# Mutating an antibody against a carboxymuconolactone decarboxylase-like protein

The target was a bacterial carboxymuconolactone decarboxylase-like domain-containing protein.

Target sequence: MLTYKIYNEETAPEYAKETLKGYTKKYGFIPNVMGVAAESQAALETYTNAVEVLGNSTLTPAEQQVLYLTVSYENECKYCVAAHTTVGKMFEVNDEVLNDLRNGKEVKDSKLNELIKFTRLVVKNRGRVNAEQVNAFIEAGYSKGNIFDVITVVATKTISNYINHIVETPVDNAFEANLWQGK

Starting antibody Fv: VH: EVQLVESGPALVKPTQTLTLTCSFSGFSLSDGINYFSWIRQPPGKALEWLALILIDSPGDYITYSSSLKTRLTISKDTSKSQVVLTMTNMDPVDTATYYCARKKGPTTPNGKPEYLWGRGTLVTVSS VL: QPVLTQPPSASGTPGQRVTISCSGSSSKIAGYDVSWYQQVPGTAPKLLIYGNSNRPSGVPDRFSGSKSATSASLAISGLQSEDEADYYCAAKDSGFLPQYVFGGGTKLTVL

The two are predicted to dock like this:
């Protein structure tokens, strides 16, 4: 049986040590998914850098957390739904929104709902959206750049969602209050 | 009626550990999500965020200022309606007014967040 | 570490409109959730704006907030002598977990 190691700053391959130290320094712990991702320099660095550069998006931090949770719900990642529910609360995403997302529901805020709907379409249809769907997103107040930000989030969360599917990554204590049993 | 009151020593010697207590009253933690922050302000200088604790379901969700993290601990005592900050290895540059602040997020889409600051407590660090 | 830069001072006369800016490193403020605080000397700060542009209950509409890709602004219209205070922007950084920062503050003088 193939087993997967959850690396820390001391046990990680040399290419991963500085990145994992960064998580501990900035956040106080290394999320288990990052400890697992350290098996691959490409996976760990791509995910970490993508989250960093998404900070240049006009999507607000709360909107980004909504996207992470939406994609993780659609990809059925129990680890990431628990993690992003917890982190969404830290970024002050409204509790009703978090609950709606965890249940696959539409949210009441119309602009945010258009972000969620567009993102769900991109994930479900593997990027195949029509002009009418794109126009609805733009008319809701999002930019052309935000279309590609959504794609960037989808790609980023696919890295962590799929790692967690293969590894069955255990949920960190920090996220245990928000466990998710699936769709 | 809704109140945050900071308490702790007015004078601390260098190298000592500071313990500050934020006592809250006039609201229930069970109705929504409560964010408590500690912020300090040296005399005549800018505000500096220190720590936040999110009080929700069973676990504490905590974030510290990355520059001060090794010196800070934030905790709660819900039975006493308190949030507590400790800061180790105090130095004269840590002389400041220390504020407790609370944010309660809206529980409905039409609600607005509630914000409250205590009046602050001055801590002087001097030998 | 994120840094928020404000002008150290601003001034205006009663009735005028004054704008106070808050900028981060060139591209980073776009992804920030910006708040504005008023602090009358000797008192605790009071929230004026949250979520880039929202006013809490009890804050007059002559206070307004806005954000572009590179800066955030607090505007005070119909300036009053009581508006003489220090003003701070604050931000919640994007990322895995939030980090909170304050700007250096702007002393507003009403002439």
């Amino acid at each position: 049986m193939l087993t997967y190691k959850i690396y820390n700053e001391e046990t990680a391959p040399e290419y991963a040590k500085e990145t994992l130290k960064g998580y501990t320094k900035k956040y106080g712990f290394i999320p288990n998914v990052m400890g697992v991702a350290a098996e691959s320099q490409a996976a760990l660095e791509t995910y970490t850098n993508a989250v960093e550069v998404l900070g240049n998006s006009t999507l607000t931090p709360a909107e980004q957390q909504v996207l992470y949770l939406t994609v993780s719900y659609e990809n059925e990642c129990k680890y990431c739904v628990a993690a992003h529910t917890t982190v969404g609360k830290m970024f002050e995403v409204n509790d009703e929104v978090l609950n709606d997302l965890r249940n696959g529901k539409e949210v009441k805020d119309s602009k945010l709902n258009e972000l969620i709907k567009f993102t769900r379409l991109v994930v479900k249809n593997r990027g195949r959206v029509n002009a009418e769907q794109v126009n609805a997103f733009i008319e809701a107040g999002y930019s052309k750049g935000n279309i590609f930000d959504v794609i960037t989030v989808v790609a980023t969360k696919t890295i962590s969602n799929y790692i967690n599917h293969i590894v069955e990554t255990p949920v960190d204590n920090a996220f245990e209050a928000n466990l998710w049993q699936g769709k | 009626e809704v109140q945050l009151v900071e308490s702790g020593p007015a004078l601390v010697k260098p190298t000592q550990t500071l313990t500050l207590t934020c006592s809250f009253s006039g609201f229930s933690l069970s109705d929504g999500i409560n964010y408590f922050s500690w912020i300090r302000q040296p005399p005549g200088k800018a505000l500096e965020w220190l720590a936040l604790i999110l009080i929700d379901s069973p676990g504490d969700y905590i974030t510290y200022s990355s520059s001060l993290k090794t010196r800070l601990t934030i905790s709660k005592d819900t039975s006493k309606s308190q949030v507590v900050l400790t800061m180790t290895n105090m130095d004269p540059v840590d002389t400041a007014t220390y504020y407790c602040a609370r944010k309660k997020g809206p529980t409905t889409p039409n609600g607005k967040p509630e914000y409250l600051w205590g009046r602050g407590t001055l801590v002087t660090v001097s030998s | 570490q994120p840094v928020l830069t404000q002008p150290p001072s601003a001034s205006g006369t009663p009735g005028q409109r004054v704008t106070i800016s808050c900028s981060g490193s060139s591209s980073k403020i776009a992804g920030y959730d910006v708040s504005w605080y008023q602090q009358v000397p000797g008192t605790a700060p009071k929230l004026l704006i949250y979520g880039n542009s929202n006013r809490p209950s009890g804050v007059p509409d002559r206070f307004s907030g806005s954000k572009s890709a590179t800066s955030a602004s607090l505007a005070i219209s119909g300036l009053q002598s009581e508006d003489e205070a220090d003003y701070y922007c604050a931000a919640k950084d994007s990322g895995f977990l939030p980090q909170y920062v304050f700007g250096g503050g702007t002393k507003l003088t009403v002439l």

Every structure and binding effect here was predicted by computer, and none was measured.

## The heavy chain near K89 and M90

Step 1 changed I to M at position H:33 in CDR-H1. (H: and L: mark the antibody's chains, each numbered sequentially; target residues have no prefix.) The isoleucine had rested against K89 and D95. With this mutation, binding was likely to be better, and it entered the working design. Methionine kept the same partners, while H:Y61 gained contact with K89 and L:S94 a hydrogen bond to Q64. The flexible side chain may have let the interface settle more comfortably.

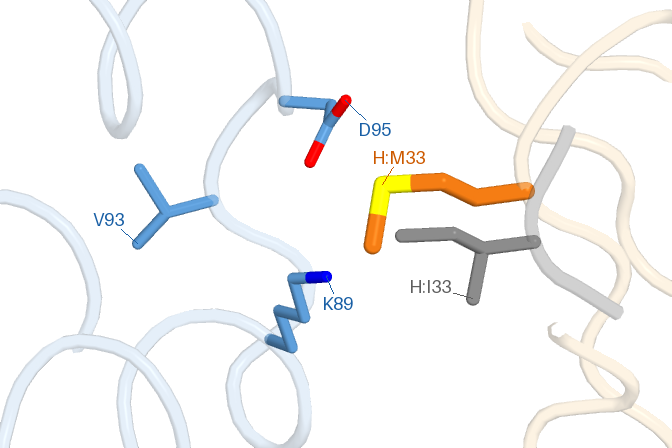
I to M at H:33 beside K89, V93 and D95, with the old side chain gray, the new one orange and target residues blue. Only one of the repeated predictions is pictured each time, with dashes for its possible hydrogen bonds; the description keeps to bonds found in a majority of the models.

Step 2 paired Y to G at position H:61 with Y to G at position L:100. H:Y61, in CDR-H2, had lain against T86, K89 and M90 and hydrogen-bonded to N178; L:Y100, in CDR-L3, had hydrogen-bonded to E92. The predicted verdict was strongly destabilizing for binding. No reliable complex emerged, plausibly because glycine replaced neither rings nor hydroxyls, though the blame could not be divided.

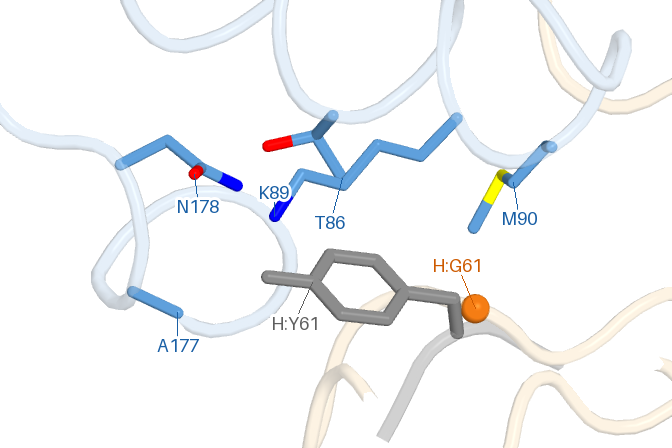
Y to G at H:61, overlaid on the earlier pose near T86, K89, M90 and N178.

## CDR-L3 around Y27

Step 3 made G to W at position L:95 and L to F at position L:97. The glycine backbone had hydrogen-bonded to Q65, and the leucine had nestled against Y27, V87 and M90. The prediction called for much reduced binding. Tryptophan reached Y23, K26 and Y27, and phenylalanine met Y27 and F29, but the Q65, V87 and M90 contacts vanished, as did L:K92's hold on F91. The added bulk probably displaced the loop.

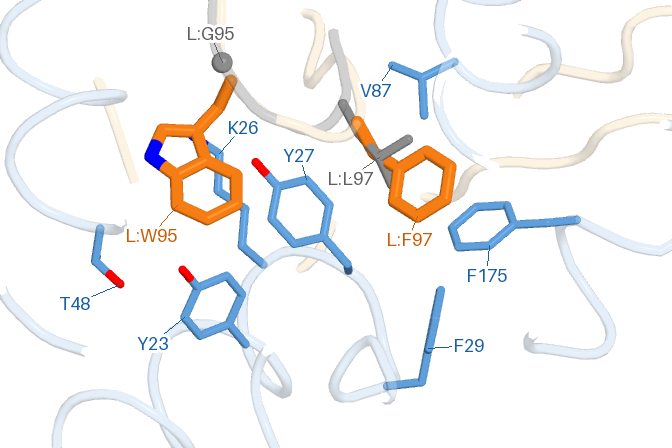
G to W at L:95 and L to F at L:97, with Y23, K26, Y27, F29 and V87.

Step 4 combined G to S at position L:95 with F to Y at position L:96. The glycine had bonded to Q65, and the phenylalanine had touched Y27 and hydrogen-bonded to it through the backbone. The pair weakened predicted binding. Tyrosine contacted Y23, Y27 and V51, serine only grazed F91, and both backbone bonds disappeared. The loop may have needed glycine's freedom to bend, although neither L:95 replacement was tested alone.

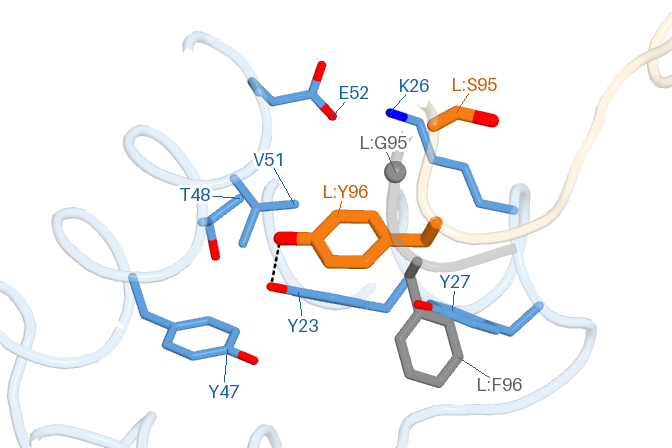
G to S at L:95 and F to Y at L:96, near Y23, Y27 and V51.

Step 5 introduced F to T at position L:96 and P to K at position L:98, whose old residues had leaned on Y27 and on M90 and F91, respectively. With both changes, binding was likely to be far poorer. The model found no dependable placement for the antibody. Losing an aromatic ring, loosening the loop or putting a charge against a greasy surface could each have contributed.

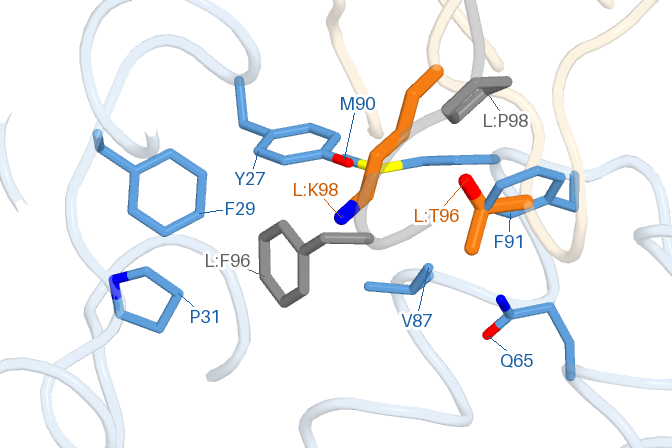
F to T at L:96 and P to K at L:98, overlaid on the earlier pose with Y27, M90 and F91.

## The surface from T86 to E92

Step 6 changed only Y to K at position H:61, where tyrosine had covered T86, K89 and M90 and bonded to N178. This variant was judged severely destabilizing for predicted binding. It yielded no trustworthy pose. Lysine lacked the broad ring and would have brought a positive charge near K89, either of which might explain the loss.

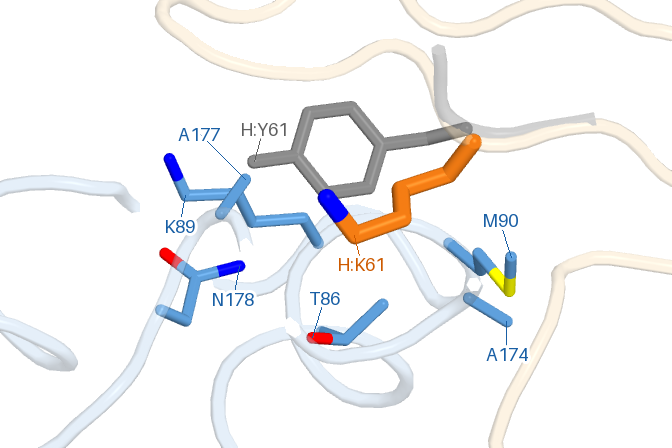
Y to K at H:61, overlaid on the earlier pose beside T86, K89, M90 and N178.

Step 7 tried Y to F at position H:61 with K to S at position L:92 in CDR-L3. The tyrosine had the same partners as before; the lysine had lain against F91, hydrogen-bonded to its backbone and formed a salt bridge with E92. The computed call was sharply reduced binding. Phenylalanine retained T86 and M90 but lost K89 and N178, while serine merely brushed P61. The missing tyrosine hydroxyl, the shortened L:92 side chain or both may have been responsible.

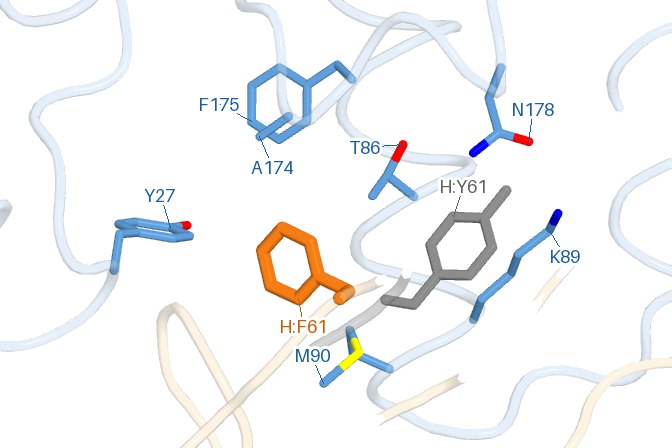
Y to F at H:61, with T86, K89, M90 and N178.

Step 8 made Y to S at position H:35 in CDR-H1. The tyrosine had pressed against K89 and E92 and hydrogen-bonded to the K89 backbone. The mutation weakened modelled binding. Serine kept no lasting target contact, and H:D56 ended up near the similarly charged D95. A hydroxyl apparently needed the ring's reach to be useful here.

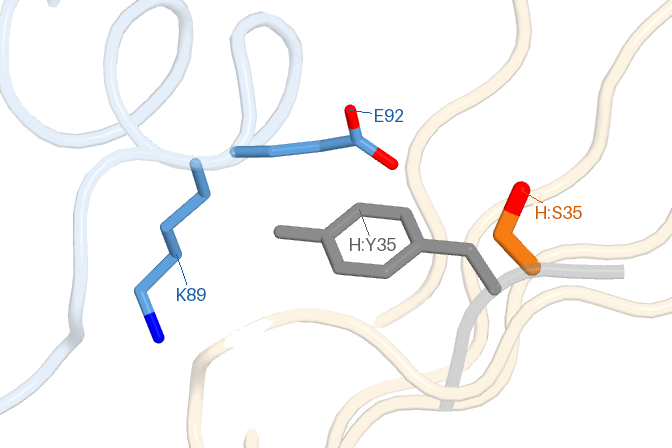
Y to S at H:35, beside K89 and E92.

## CDR-L1 along S57 and T58

Step 9 joined A to L at position L:30 with G to V at position L:31. Alanine had touched T58, and glycine had shared a backbone-to-backbone hydrogen bond with S57. With these mutations, binding was expected to be much poorer. No convincing pose was found, suggesting that this close approach left too little room for one or both branched side chains.

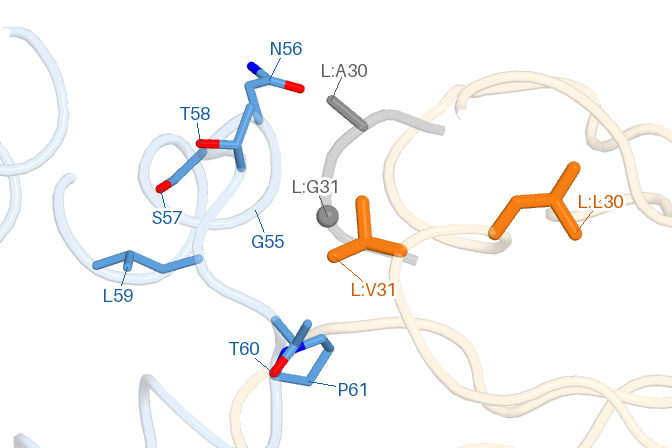
A to L at L:30 and G to V at L:31, along the target from G55 to P61.

## CDR-H3 near E96 and K108

Step 10 brought in T to K at position H:107 and P to Y at position H:109. Threonine had skimmed E96, and proline had touched K108. The predicted verdict was stabilizing for binding, and both mutations joined the working design.

H:Y109 packed against E96, V97, V107 and K108. Its side chain hydrogen-bonded to D100 and the K108 backbone, and its own backbone to E96. The neighboring H:T108 gained a backbone bond to N94, whereas H:K107 only grazed N94 and E96. Tyrosine's ring and polar tip seemed well suited to this mixed surface, but its contribution was not isolated.

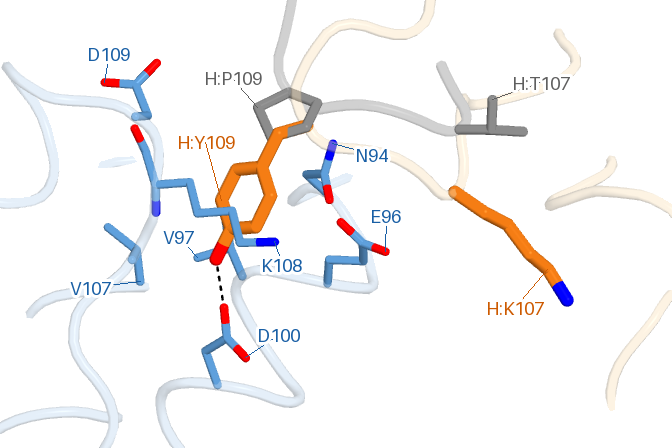
T to K at H:107 and P to Y at H:109, with N94, E96, V97, D100, V107 and K108.

## CDR-L3 from F91 to the Y23–Y27 helix

Step 11 made K to L at position L:92 and D to M at position L:93. Lysine had held F91 and E92, while aspartate had only light contact with P61 and F91. The prediction pointed to enhanced binding, and the pair was carried forward.

Leucine gave up the salt bridge and hydrogen bond but packed against P61 and F91; methionine remained marginal. Elsewhere, L:F96 gained K26 and T48 while losing Y47, and the framework residue H:K69 met K25. Removing charges beside a nonpolar patch may have made it easier to bury. Unlike the serine of step 7, leucine also offered enough bulk to cover it.

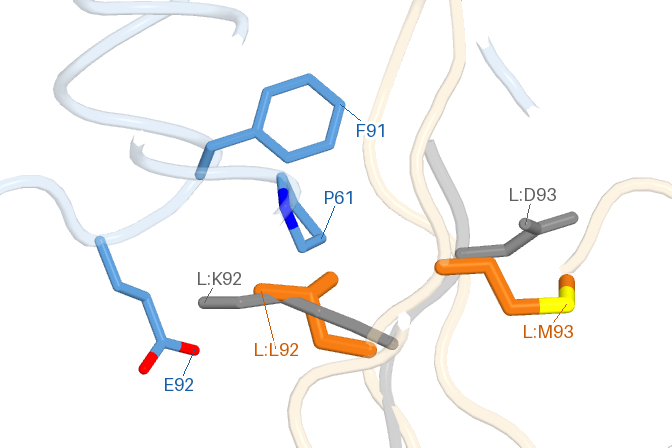
K to L at L:92 and D to M at L:93, near P61, F91 and E92.

Step 12 changed F to W at position L:96, where phenylalanine by then sat among Y23, K26, Y27, T48, V51 and E52. The mutation left predicted binding essentially unchanged, so phenylalanine stayed. Tryptophan kept similar packing, added Y47 and hydrogen-bonded to E52. The site evidently had room for a larger ring, but the extra contacts brought no clear benefit.

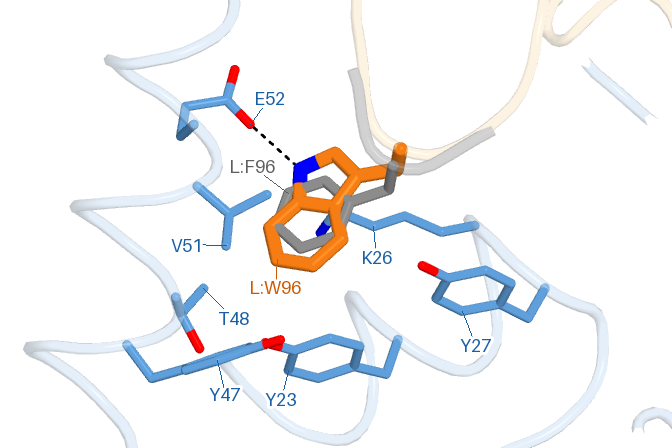
F to W at L:96, among Y23, K26, Y27, Y47, T48, V51 and E52.

Step 13 tested F to V at position L:96, replacing the same ring between Y23 and E52. With valine there, binding was likely to be poorer. It reached only Y27, and L:S94 lost contact with P61. Being hydrophobic was apparently not enough without the size to span the site.

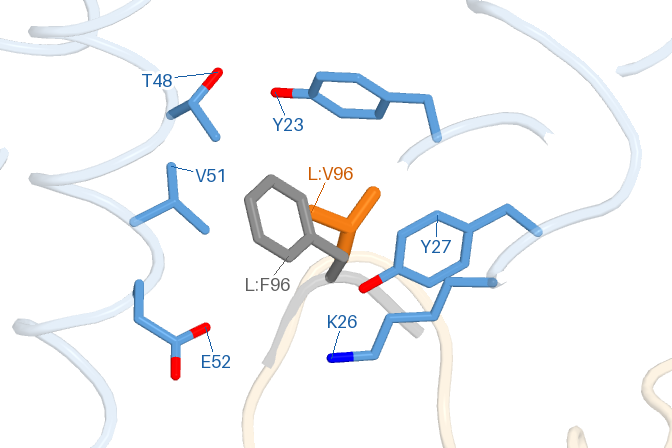
F to V at L:96, with Y23, K26, Y27, T48, V51 and E52.

Step 14 coupled F to L at position L:96 with Y to S at position L:100. Phenylalanine had occupied that same site, and tyrosine had hydrogen-bonded to E92. The computed verdict was heavily destabilizing for binding. Leucine touched only Y23 and Y27, with a backbone bond to the latter; serine made no steady contact, and L:L92 lost P61. Both replacements were probably too short, though their separate costs were unknown.

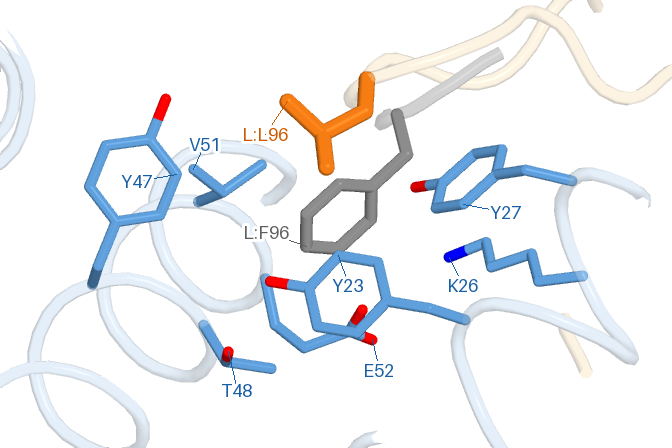
F to L at L:96, near Y23, Y27, T48, V51 and E52.

Step 15 made L to E at position L:97, where leucine had sat against Y27 and M90. The predicted call was greatly reduced binding. Glutamate left both partners and touched K26 instead, probably because a carboxylate was costly to bury between aromatic and methionine side chains.

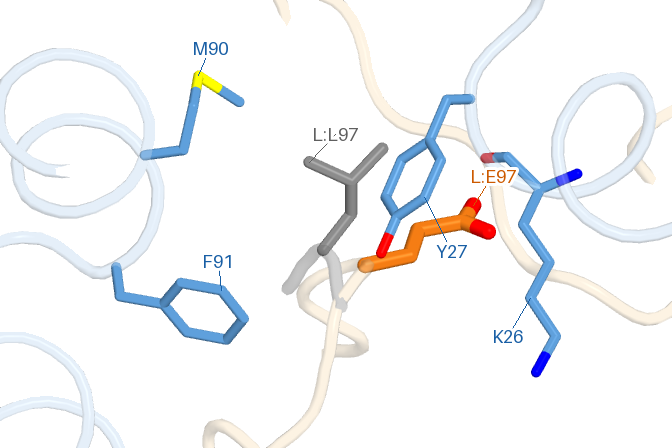
L to E at L:97, with K26, Y27, M90 and F91.

## What the target wanted

The best design overall came from step 11, with M at H:33, K at H:107, Y at H:109, L at L:92 and M at L:93. It had a confidently modelled interface and was predicted to bind far better than the starting antibody.

Final sequence: VH: EVQLVESGPALVKPTQTLTLTCSFSGFSLSDGMNYFSWIRQPPGKALEWLALILIDSPGDYITYSSSLKTRLTISKDTSKSQVVLTMTNMDPVDTATYYCARKKGPKTYNGKPEYLWGRGTLVTVSS VL: QPVLTQPPSASGTPGQRVTISCSGSSSKIAGYDVSWYQQVPGTAPKLLIYGNSNRPSGVPDRFSGSKSATSASLAISGLQSEDEADYYCAALMSGFLPQYVFGGGTKLTVL

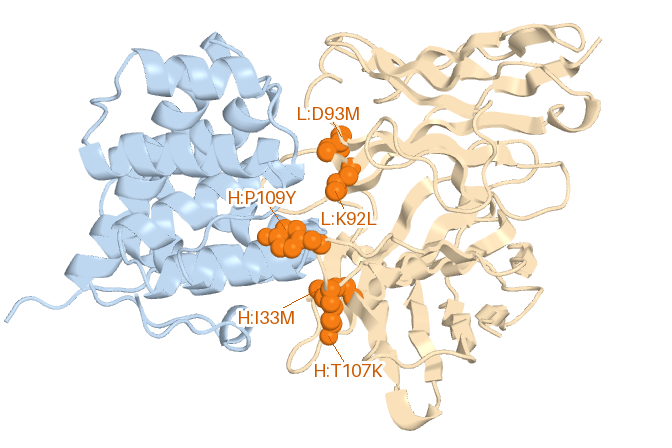
The final complex, with the target pale blue, the binder pale orange and side chains that differ from the start as orange spheres.

Around K89, the predictions favored methionine at H:33 and tyrosines at H:35 and H:61, whose rings packed while their hydroxyls bonded. H:D56 and H:K103 supplied salt bridges to K89 and E92, though neither was varied. Paired mutations also supported tyrosine at H:109, toward D100 and K108, and at L:100, toward E92.

The surface formed by Y27, P61, M90 and F91 appeared to prefer nonpolar partners: leucines at L:92 and L:97 and proline at L:98. L:96 did best with phenylalanine or tryptophan.

The predictions argued against lysine at H:61, glutamate at L:97, and short side chains at H:35 or L:96. Less certainly, since those mutations came in pairs, they favored keeping L:30, L:31 and L:95 small, with alanine at the first and glycine at the other two.